Shaping a minibinder for the methyltransferase RsmD

The target is RsmD, a 16S rRNA guanine methyltransferase from a candidate division WWE3 bacterium. Its site spans a helix, nearby loops and the edge of a lysine-bearing strand. All structures and binding effects here are computed, with none measured.

Target sequence: MIRVTSGTAKGKKLELPNVEGIKSPQDVFKLAVFSIIGEKVQNAQCLDLFAGSGAFGIEALSRGAAHCIFVDQNYDAIGTIMKNLELCEFTEKATLFKKPAVKYAQKYLEQINEQNAPKLDLIFMDPFFEDTKQTHLLKILALILKQEGLIFYSHSKDTDPTEILEGTNLHSIEQRRYNNAALTILERIKND

Starting binder, 64 residues: MEFIYDPKRGVFGFGPVDDDGDVADISIFSDLESFVAAALEVADQFSDDDLEQLRRVVEEARRQ

Folding the sequences together gives this model.
């Protein structure tokens, strides 16, 4: 069970999708994530990739984010996100896509290049542990992220962040570990 | 256009289908009446197949 821990939807119990595969325990990392985000959540433009239940994006909205885009390719996850957004009364602050994360990121980058979309403040991504092709996605996300923005990348303990980040414009500023899971916090490499 | 009905959760949605067959920008509704009203506001954009899908969702929802 995942519960909204702070903000306007505090106490709401979120439904979980019935999906196969291993993902990080979102409830374990969520408090640490939002402690690190702190006041940066206020009026933030957010993206929740591999959204699942939408727990990270919904917590951001509850704590004062301006908007969150939710993306998942799984049909049951879409229904779950729809229900959770309705329960928390965030349908007007959310945009929902049933689409693969890489394809969504590519289209968003096109919109940025056409000056039709803003760069993002906060990006959450919690892919299934079996999916090992995250370097390509992260390269695209580095171009979508604001200079001061953060990516919260959830993965298995067996994923080596230095290997995944090679060739990206991102570097790790912090990592948290719990059992077989880890969360690595990424920011853009600064260029002067 | 894709119409989404989740009877387990009691939610409805619809959104355009992109070139990849994926559903974009899903509008979300918590009851049949608001879903139908929103769909009818844009129904002039629907094909005959879209209208048939909408009809089937309505029939399924009323059986619940």
């Amino acid at each position: 069970m995942i519960r909204v821990t702070s903000g306007t939807a505090k106490g709401k119990k979120l439904e979980l999708p019935n999906v196969e595969g291993i993902k990080s325990p979102q409830d374990v990392f969520k408090l640490a994530v939002f402690s690190i985000i702190g006041e940066k959540v206020q009026n933030a433009q957010c993206l929740d990739l591999f959204a699942g239940s939408g727990a990270f994006g919904i917590e951001a909205l509850s704590r004062g984010a301006a908007h969150c885009i939710f993306v998942d390719q799984n049909y049951d996850a879409i229904g779950t996100i729809m229900k959770n957004l309705e329960l928390c009364e965030f349908t007007e602050k959310a945009t929902l896509f049933k689409k693969p994360a890489v394809k969504y990121a590519q289209k968003y980058l096109e919109q940025i290049n056409e000056q039709n979309a803003p760069k993002l403040d906060l990006i959450f991504m919690d892919p299934f542990f079996e999916d090992t092709k995250q370097t390509h996605l992260l390269k695209i996300l580095a171009l979508i992220l604001k200079q001061e923005g953060l990516i919260f990348y959830s993965h298995s303990k067996d994923t080596d962040p230095t290997e995944i980040l090679e060739g990206t414009n991102l570097h790790s500023i912090e990592q948290r570990r719990y059992n077989n899971a880890a969360l690595t916090i990424l920011e853009r490499i600064k260029n002067d | 256009m894709e119409f989404i009905y989740d009877p387990k959760r009691g939610v409805f949605g619809f959104g355009p289908v992109d070139d990849d067959g994926d559903v974009a920008d899903i509008s979300i509704f918590s009851d049949l009446e608001s879903f139908v009203a929103a769909a009818l506001e844009v129904a002039d954009q629907f094909s005959d197949d879209d209208l048939e899908q909408l009809r089937r969702v309505v029939e399924e929802a009323r059986r619940q």

Swaps are always in the binder, and each variant is compared with the parent, the best design so far.

Q: What does D6N/F12M/D22Q/A24L do? Asp6 and Phe12 graze the target's Gly79 and Met82, Asp22 forms a salt bridge with its Lys99, and Ala24 rests on its Phe97.

A: The variant is predicted to bind far worse and has no reliable placement. Losing the salt bridge may contribute, but no swap is isolated. The starting design remains the parent.

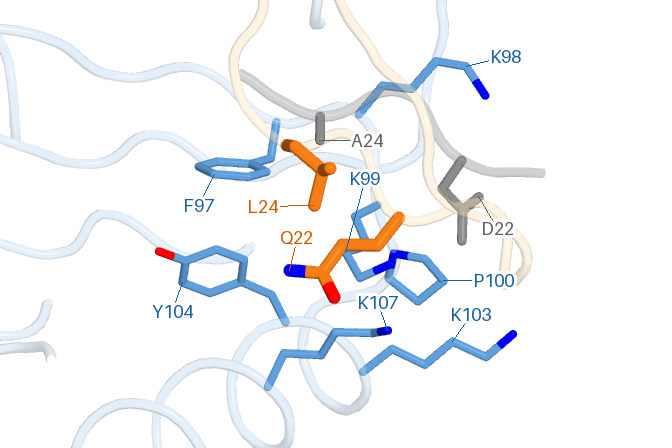
D22Q and A24L, overlaid on the parent's pose near target Phe97 and Lys99, with old side chains gray, new ones orange and target residues blue. Each close-up shows one of several predicted models, with close polar atoms joined by dashes; the text follows the consensus of the predictions, so the two can differ.

Q: What about V23Q alone? Val23 lies against the target's Lys98, and their backbones share a hydrogen bond.

A: Predicted binding is far worse, with no trustworthy pose, so the swap is dropped. Valine branches at its beta carbon, which favors an extended backbone. Flexible glutamine may support that pairing less well.

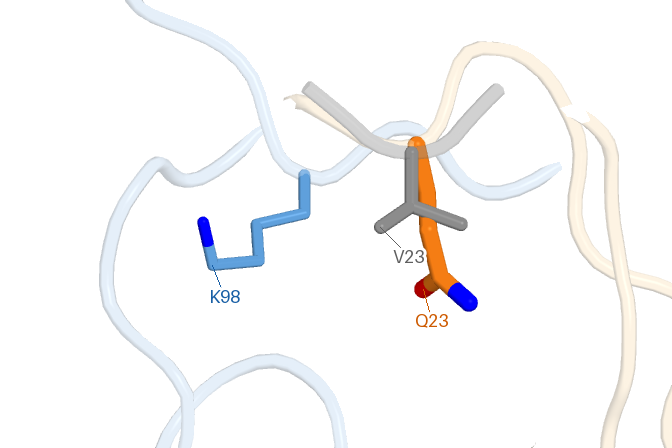
V23Q beside target Lys98.

Q: How does D22Y/A24E fare? Asp22 pairs with the target's Lys99, while Ala24 touches its Phe97.

A: This variant is predicted to bind better and becomes the parent. Tyr22 lies against the target's Lys99, Pro100 and Lys103. Glu24 keeps the Phe97 contact and forms salt bridges with target Lys99 and Lys107, although binder Asp20 loses its bridge to Lys99. The pair probably works by covering more surface with a ring while still offering the lysines an acid.

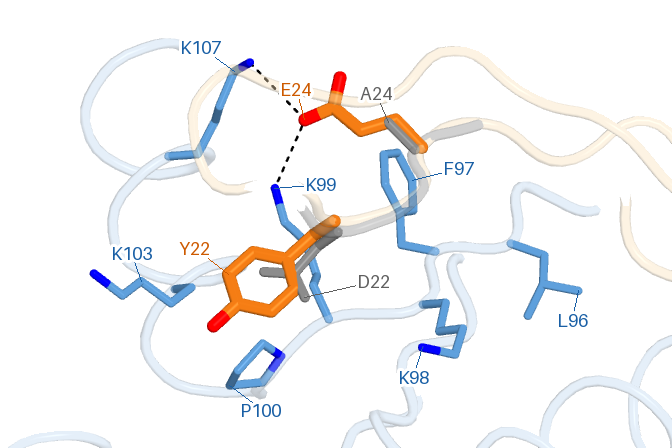
D22Y and A24E among target Phe97, Lys99, Pro100, Lys103 and Lys107.

Q: What follows from E24R/I26V? Glu24 meets the target's Phe97, Lys99 and Lys107, and Ile26 holds its Leu96 through both side chain and backbone.

A: The pair is predicted to bind far worse, cannot be placed with confidence, and is discarded. Arginine would bring positive charge toward the lysines, and valine offers less hydrophobic surface. Either could matter.

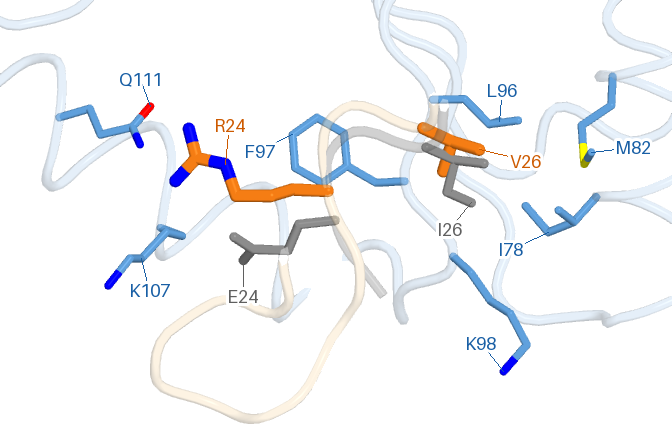
E24R and I26V near target Leu96, Phe97 and Lys107.

Q: And I4F/F12I/D20Y/I28Y? Ile4 and Ile28 contact the target's Met82, with Ile28 also reaching its Leu85 and Thr91. Phe12 brushes target Met82, and Asp20 brushes target Lys103.

A: The parent stays, since these swaps are predicted to bind far worse and give no dependable pose. Rings at positions 4 and 28 might crowd the surface around Met82.

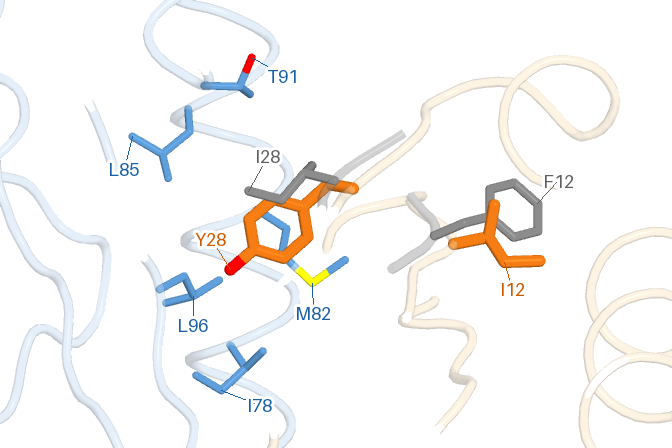
I28Y and F12I, overlaid on the parent's pose near target Met82, Leu85 and Thr91.

Q: What happens with V23T? Val23 still touches the target's Lys98 and pairs with its backbone.

A: Threonine is predicted to bind better and is carried forward. The backbone hydrogen bond survives while the side-chain contact fades, and binder Glu2 gains a salt bridge to Lys98. Unlike glutamine, threonine keeps valine's beta branch, so it may preserve the backbone shape while being more polar beside a charged residue.

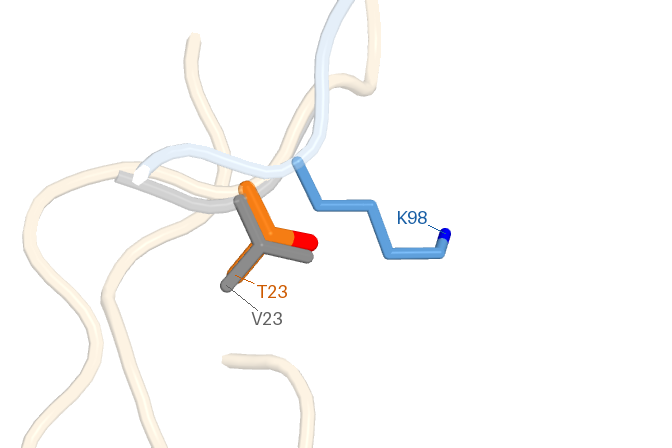
V23T beside target Lys98.

Q: Where does F12M/D25Y/I28V/S30E lead? Phe12 skims the target's Met82, and Asp25 touches its Thr95 and bonds to its Leu96 backbone. Ile28 contacts target Met82 and Thr91, and Ser30 sits against target Glu86.

A: It is predicted to bind far worse, with its position unresolved, and is set aside. Glu30 could repel Glu86 and Val28 could weaken the packing, though neither is tested alone.

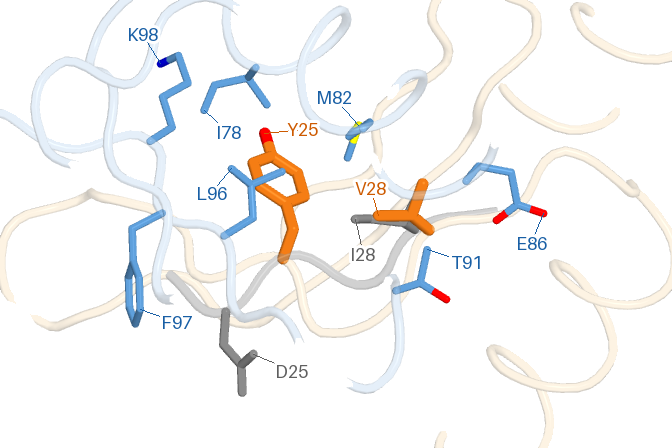
D25Y and I28V near target Met82, Thr91 and Leu96.

Q: What comes of D18E/E24D/D25I/I26M? Asp18 and Glu24 pair with the target's Lys99, and Glu24 also reaches its Phe97 and Lys107. Asp25 touches target Thr95, Ile26 touches target Leu96, and both bond to the Leu96 backbone.

A: This combination is predicted to bind far worse and is not kept. Glu18 turns to Lys107 and binder Asp20 regains Lys99, but Asp24 loses its salt bridges. Ile25 keeps its backbone bond and leans on Leu96, whereas Met26 loses its bond and hardly reaches that residue. Binder Ile4 also leaves Met82. A loosened strand pairing is one plausible cause.

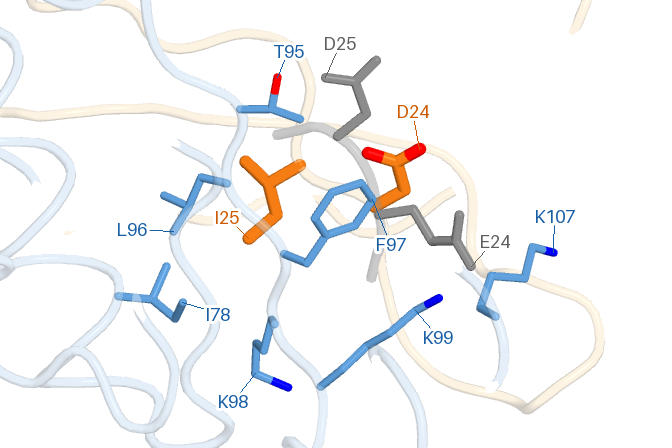
E24D and D25I near target Leu96, Phe97, Lys99 and Lys107.

Q: How about V11I/D25N/S30A/E52A? Val11 touches the target's Met82 and Lys83, Asp25 its Thr95 and Leu96 backbone, and Ser30 its Glu86. Glu52 has no lasting target contact.

A: The result is a new parent, predicted to bind better. Ile11 extends its reach to Glu86, Ala30 stays against that residue, and binder Ile28 picks up target Leu85. Asn25 keeps the backbone bond but leaves Thr95, and Ala52 stays clear of the target. Fuller packing along the helix may explain the gain, which belongs to the set as a whole.

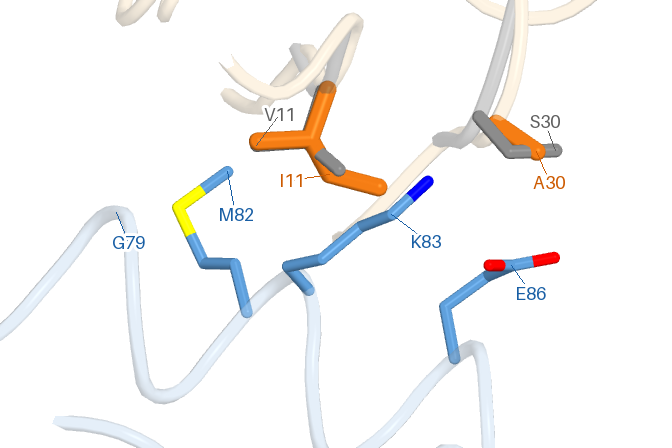
V11I and S30A near target Met82, Lys83 and Glu86.

Q: What is the effect of L40A/F46L/S47T/Q53N? None of these binder residues touches the target consistently.

A: The variant is predicted to bind better, and all four swaps are kept. The new residues make no steady target contact either, so the interface does not explain the result. An effect on the binder's own fold is possible.

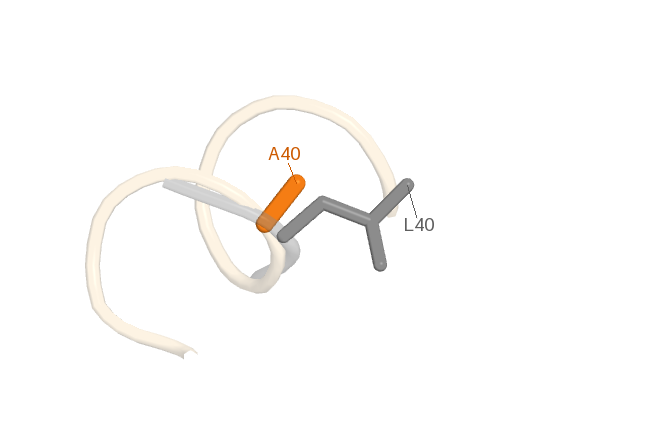
L40A, with no target residue close enough to draw.

Q: What does I4R/R9Q/F12W/E24D change? Ile4 contacts the target's Tyr75 and Met82, Phe12 grazes its Met82, and Glu24 meets its Phe97 and Lys99. Arg9 forms salt bridges with target Glu15 and Asp76, plus hydrogen bonds with Leu16, Thr80 and Lys83.

A: Binding is predicted to be far worse, leaving the parent in place. Gln9 still touches Glu15, Thr80 and Lys83, but the salt bridges and hydrogen bonds are gone. Arg4 lies along target Tyr75, Ile78 and Met82 and bonds to the Tyr75 backbone, while binder Tyr5 loses its bond to Tyr75. Trp12 and Asp24 keep their predecessors' contacts, so the lost Arg9 network is the leading suspect.

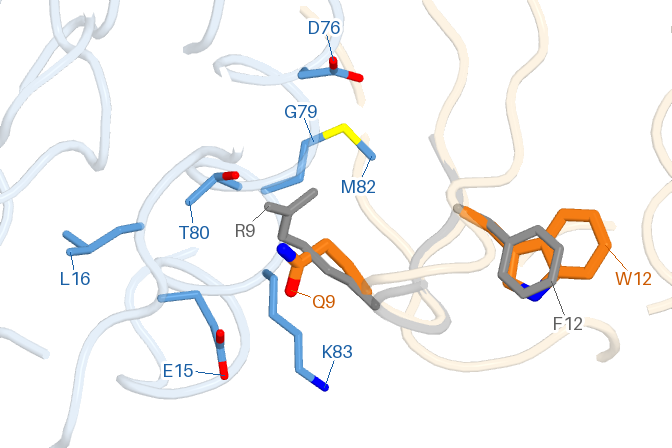
R9Q and F12W near target Glu15, Asp76, Thr80 and Met82.

Q: What about E2R/D6N/Y22L/E24D? Glu2 and Glu24 pair with the target's Lys98 and Lys99, respectively. Asp6 sits near the like-charged target Asp76, and Tyr22 covers target Lys99, Pro100 and Lys103.

A: The variant is predicted to bind far worse, finds no convincing pose, and is dropped. Any relief from neutralizing Asp6 may be outweighed by placing arginine near Lys98 or removing the ring.

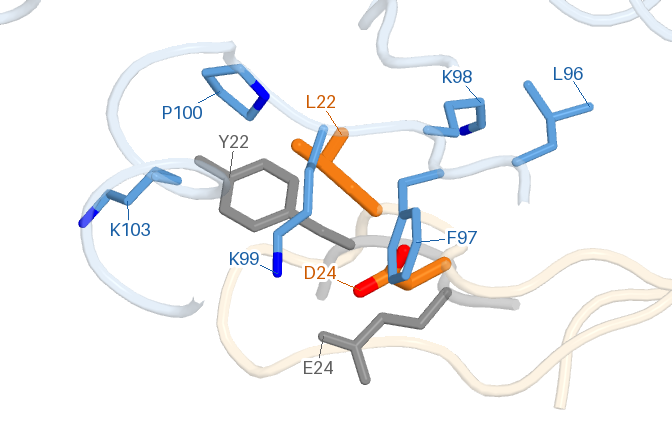
Y22L and E24D, overlaid on the parent's pose near target Phe97, Lys99, Pro100 and Lys103.

Q: How does Y22R do by itself? Tyr22 rests across the target's Lys99, Pro100 and Lys103.

A: This single swap is predicted to bind far worse, with no reliable placement, so tyrosine stays. Arginine probably suffers both from losing the ring's packing and from bringing positive charge near the lysines.

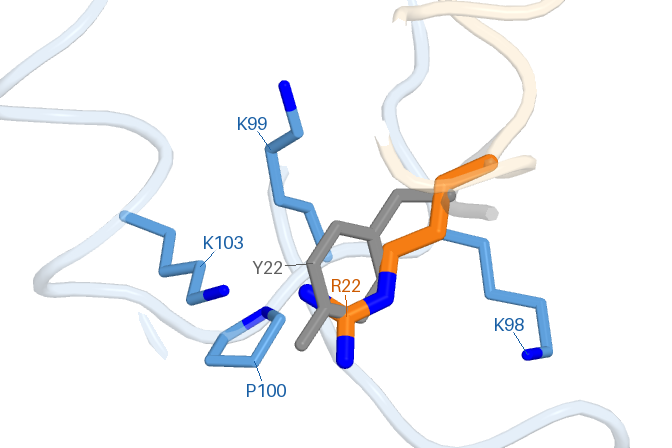
Y22R beside target Lys99, Pro100 and Lys103.

Q: What happens with E2L/R9Q/D20N/N25D? Glu2 pairs with the target's Lys98, and Arg9 with its Glu15 and Asp76 amid several hydrogen bonds. Asp20 skims target Lys103, and Asn25 bonds to the target's Leu96 backbone.

A: Predicted to bind far worse and lacking a settled pose, this variant is passed over. Asp25 was tolerated in earlier parents, so the lost charges at positions 2 and 9 seem likelier causes.

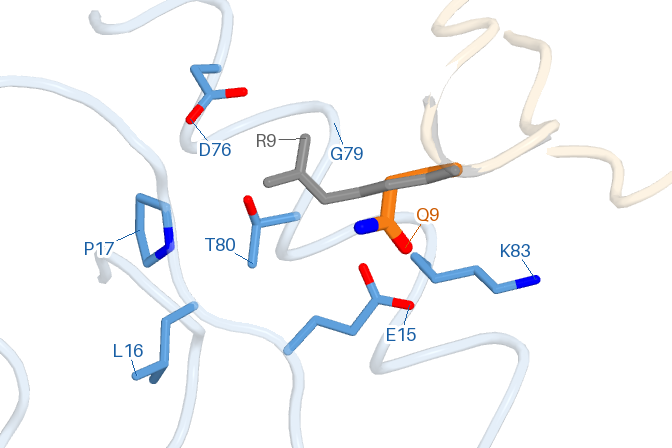
R9Q, overlaid on the parent's pose near target Glu15, Asp76 and Thr80.

Q: And E2D/D6E/F12Y/Y22K? Glu2 bridges to the target's Lys98, Asp6 lies near its Asp76, Phe12 brushes its Met82, and Tyr22 covers its Lys99, Pro100 and Lys103.

A: The parent holds, as this set is predicted to bind far worse and cannot be positioned reliably. Lys22 may clash in charge as Arg22 seems to, though the other swaps cloud the reading.

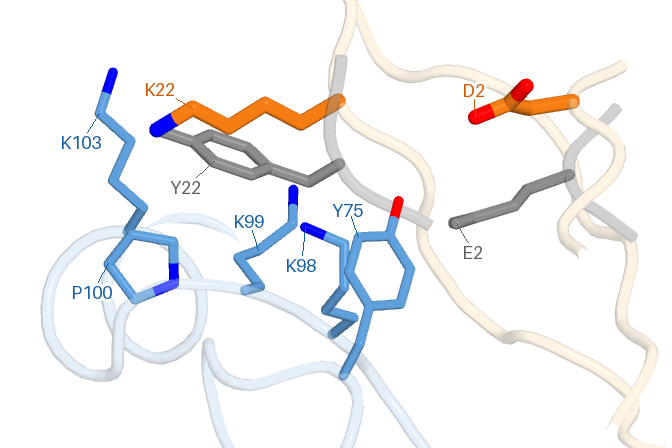
Y22K and E2D near target Lys98, Lys99, Pro100 and Lys103.

Q: What does Y22D/T23L/E24A/N25G give? Tyr22 contacts the target's Lys99, Pro100 and Lys103, and Glu24 its Phe97 and Lys99. Thr23 and Asn25 pair with the backbone of target Lys98 and Leu96.

A: It is predicted to bind far worse and is not adopted. Leu23 and Gly25 keep the backbone bonds, and Asp22 and binder Asp20 pair with Lys99. However, the Pro100 and Lys103 contacts vanish, Ala24 retains only Phe97, binder Glu2 loses Lys98, and binder Tyr5 loses target Tyr75. Backbone pairing and bridges to Lys99 apparently cannot make up for those losses.

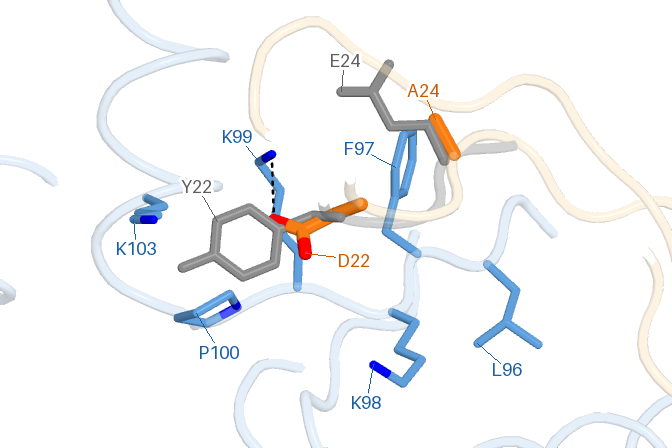
Y22D and E24A near target Phe97, Lys99, Pro100 and Lys103.

The best design overall carries V11I/D22Y/V23T/A24E/D25N/S30A/L40A/F46L/S47T/E52A/Q53N. It is predicted to bind far better than the start, with a confidently modelled interface.

Final sequence: MEFIYDPKRGIFGFGPVDDDGYTENISIFADLESFVAAAAEVADQLTDDDLANLRRVVEEARRQ

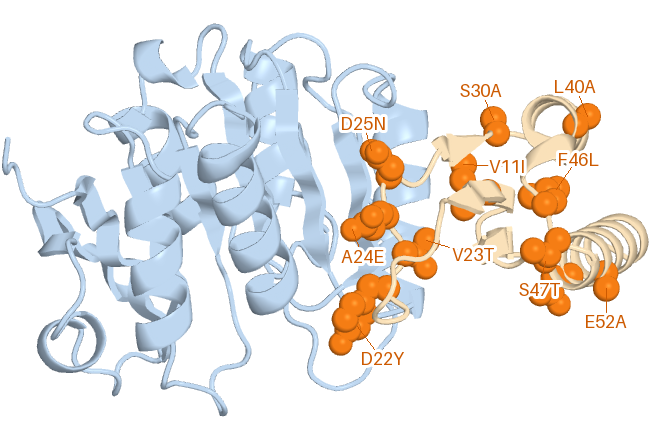
The final complex, with the target pale blue, the binder pale orange and side chains that differ from the start as orange spheres.

Along the target's strand, the predictions favor backbone pairing from binder positions 23, 25 and 26 to Lys98 and Leu96, with a small beta-branched residue at 23, best of all threonine, and isoleucine at 26. They favor tyrosine at 22 over target Pro100 and its neighboring lysines, and acids at 2, 18 and 24 facing Lys98 and Lys99.

On the helix, they favor isoleucines at 4, 11 and 28 around target Met82, a small residue at 30 beside Glu86, and arginine at 9 reaching Glu15 and Asp76. Many of these preferences rest on combined swaps. The clearest things to avoid are arginine at 22 and glutamine at 23, each tested alone. More tentatively, the predictions argue against other positive charges near the lysines, rings at 4 and 28, and giving up Arg9.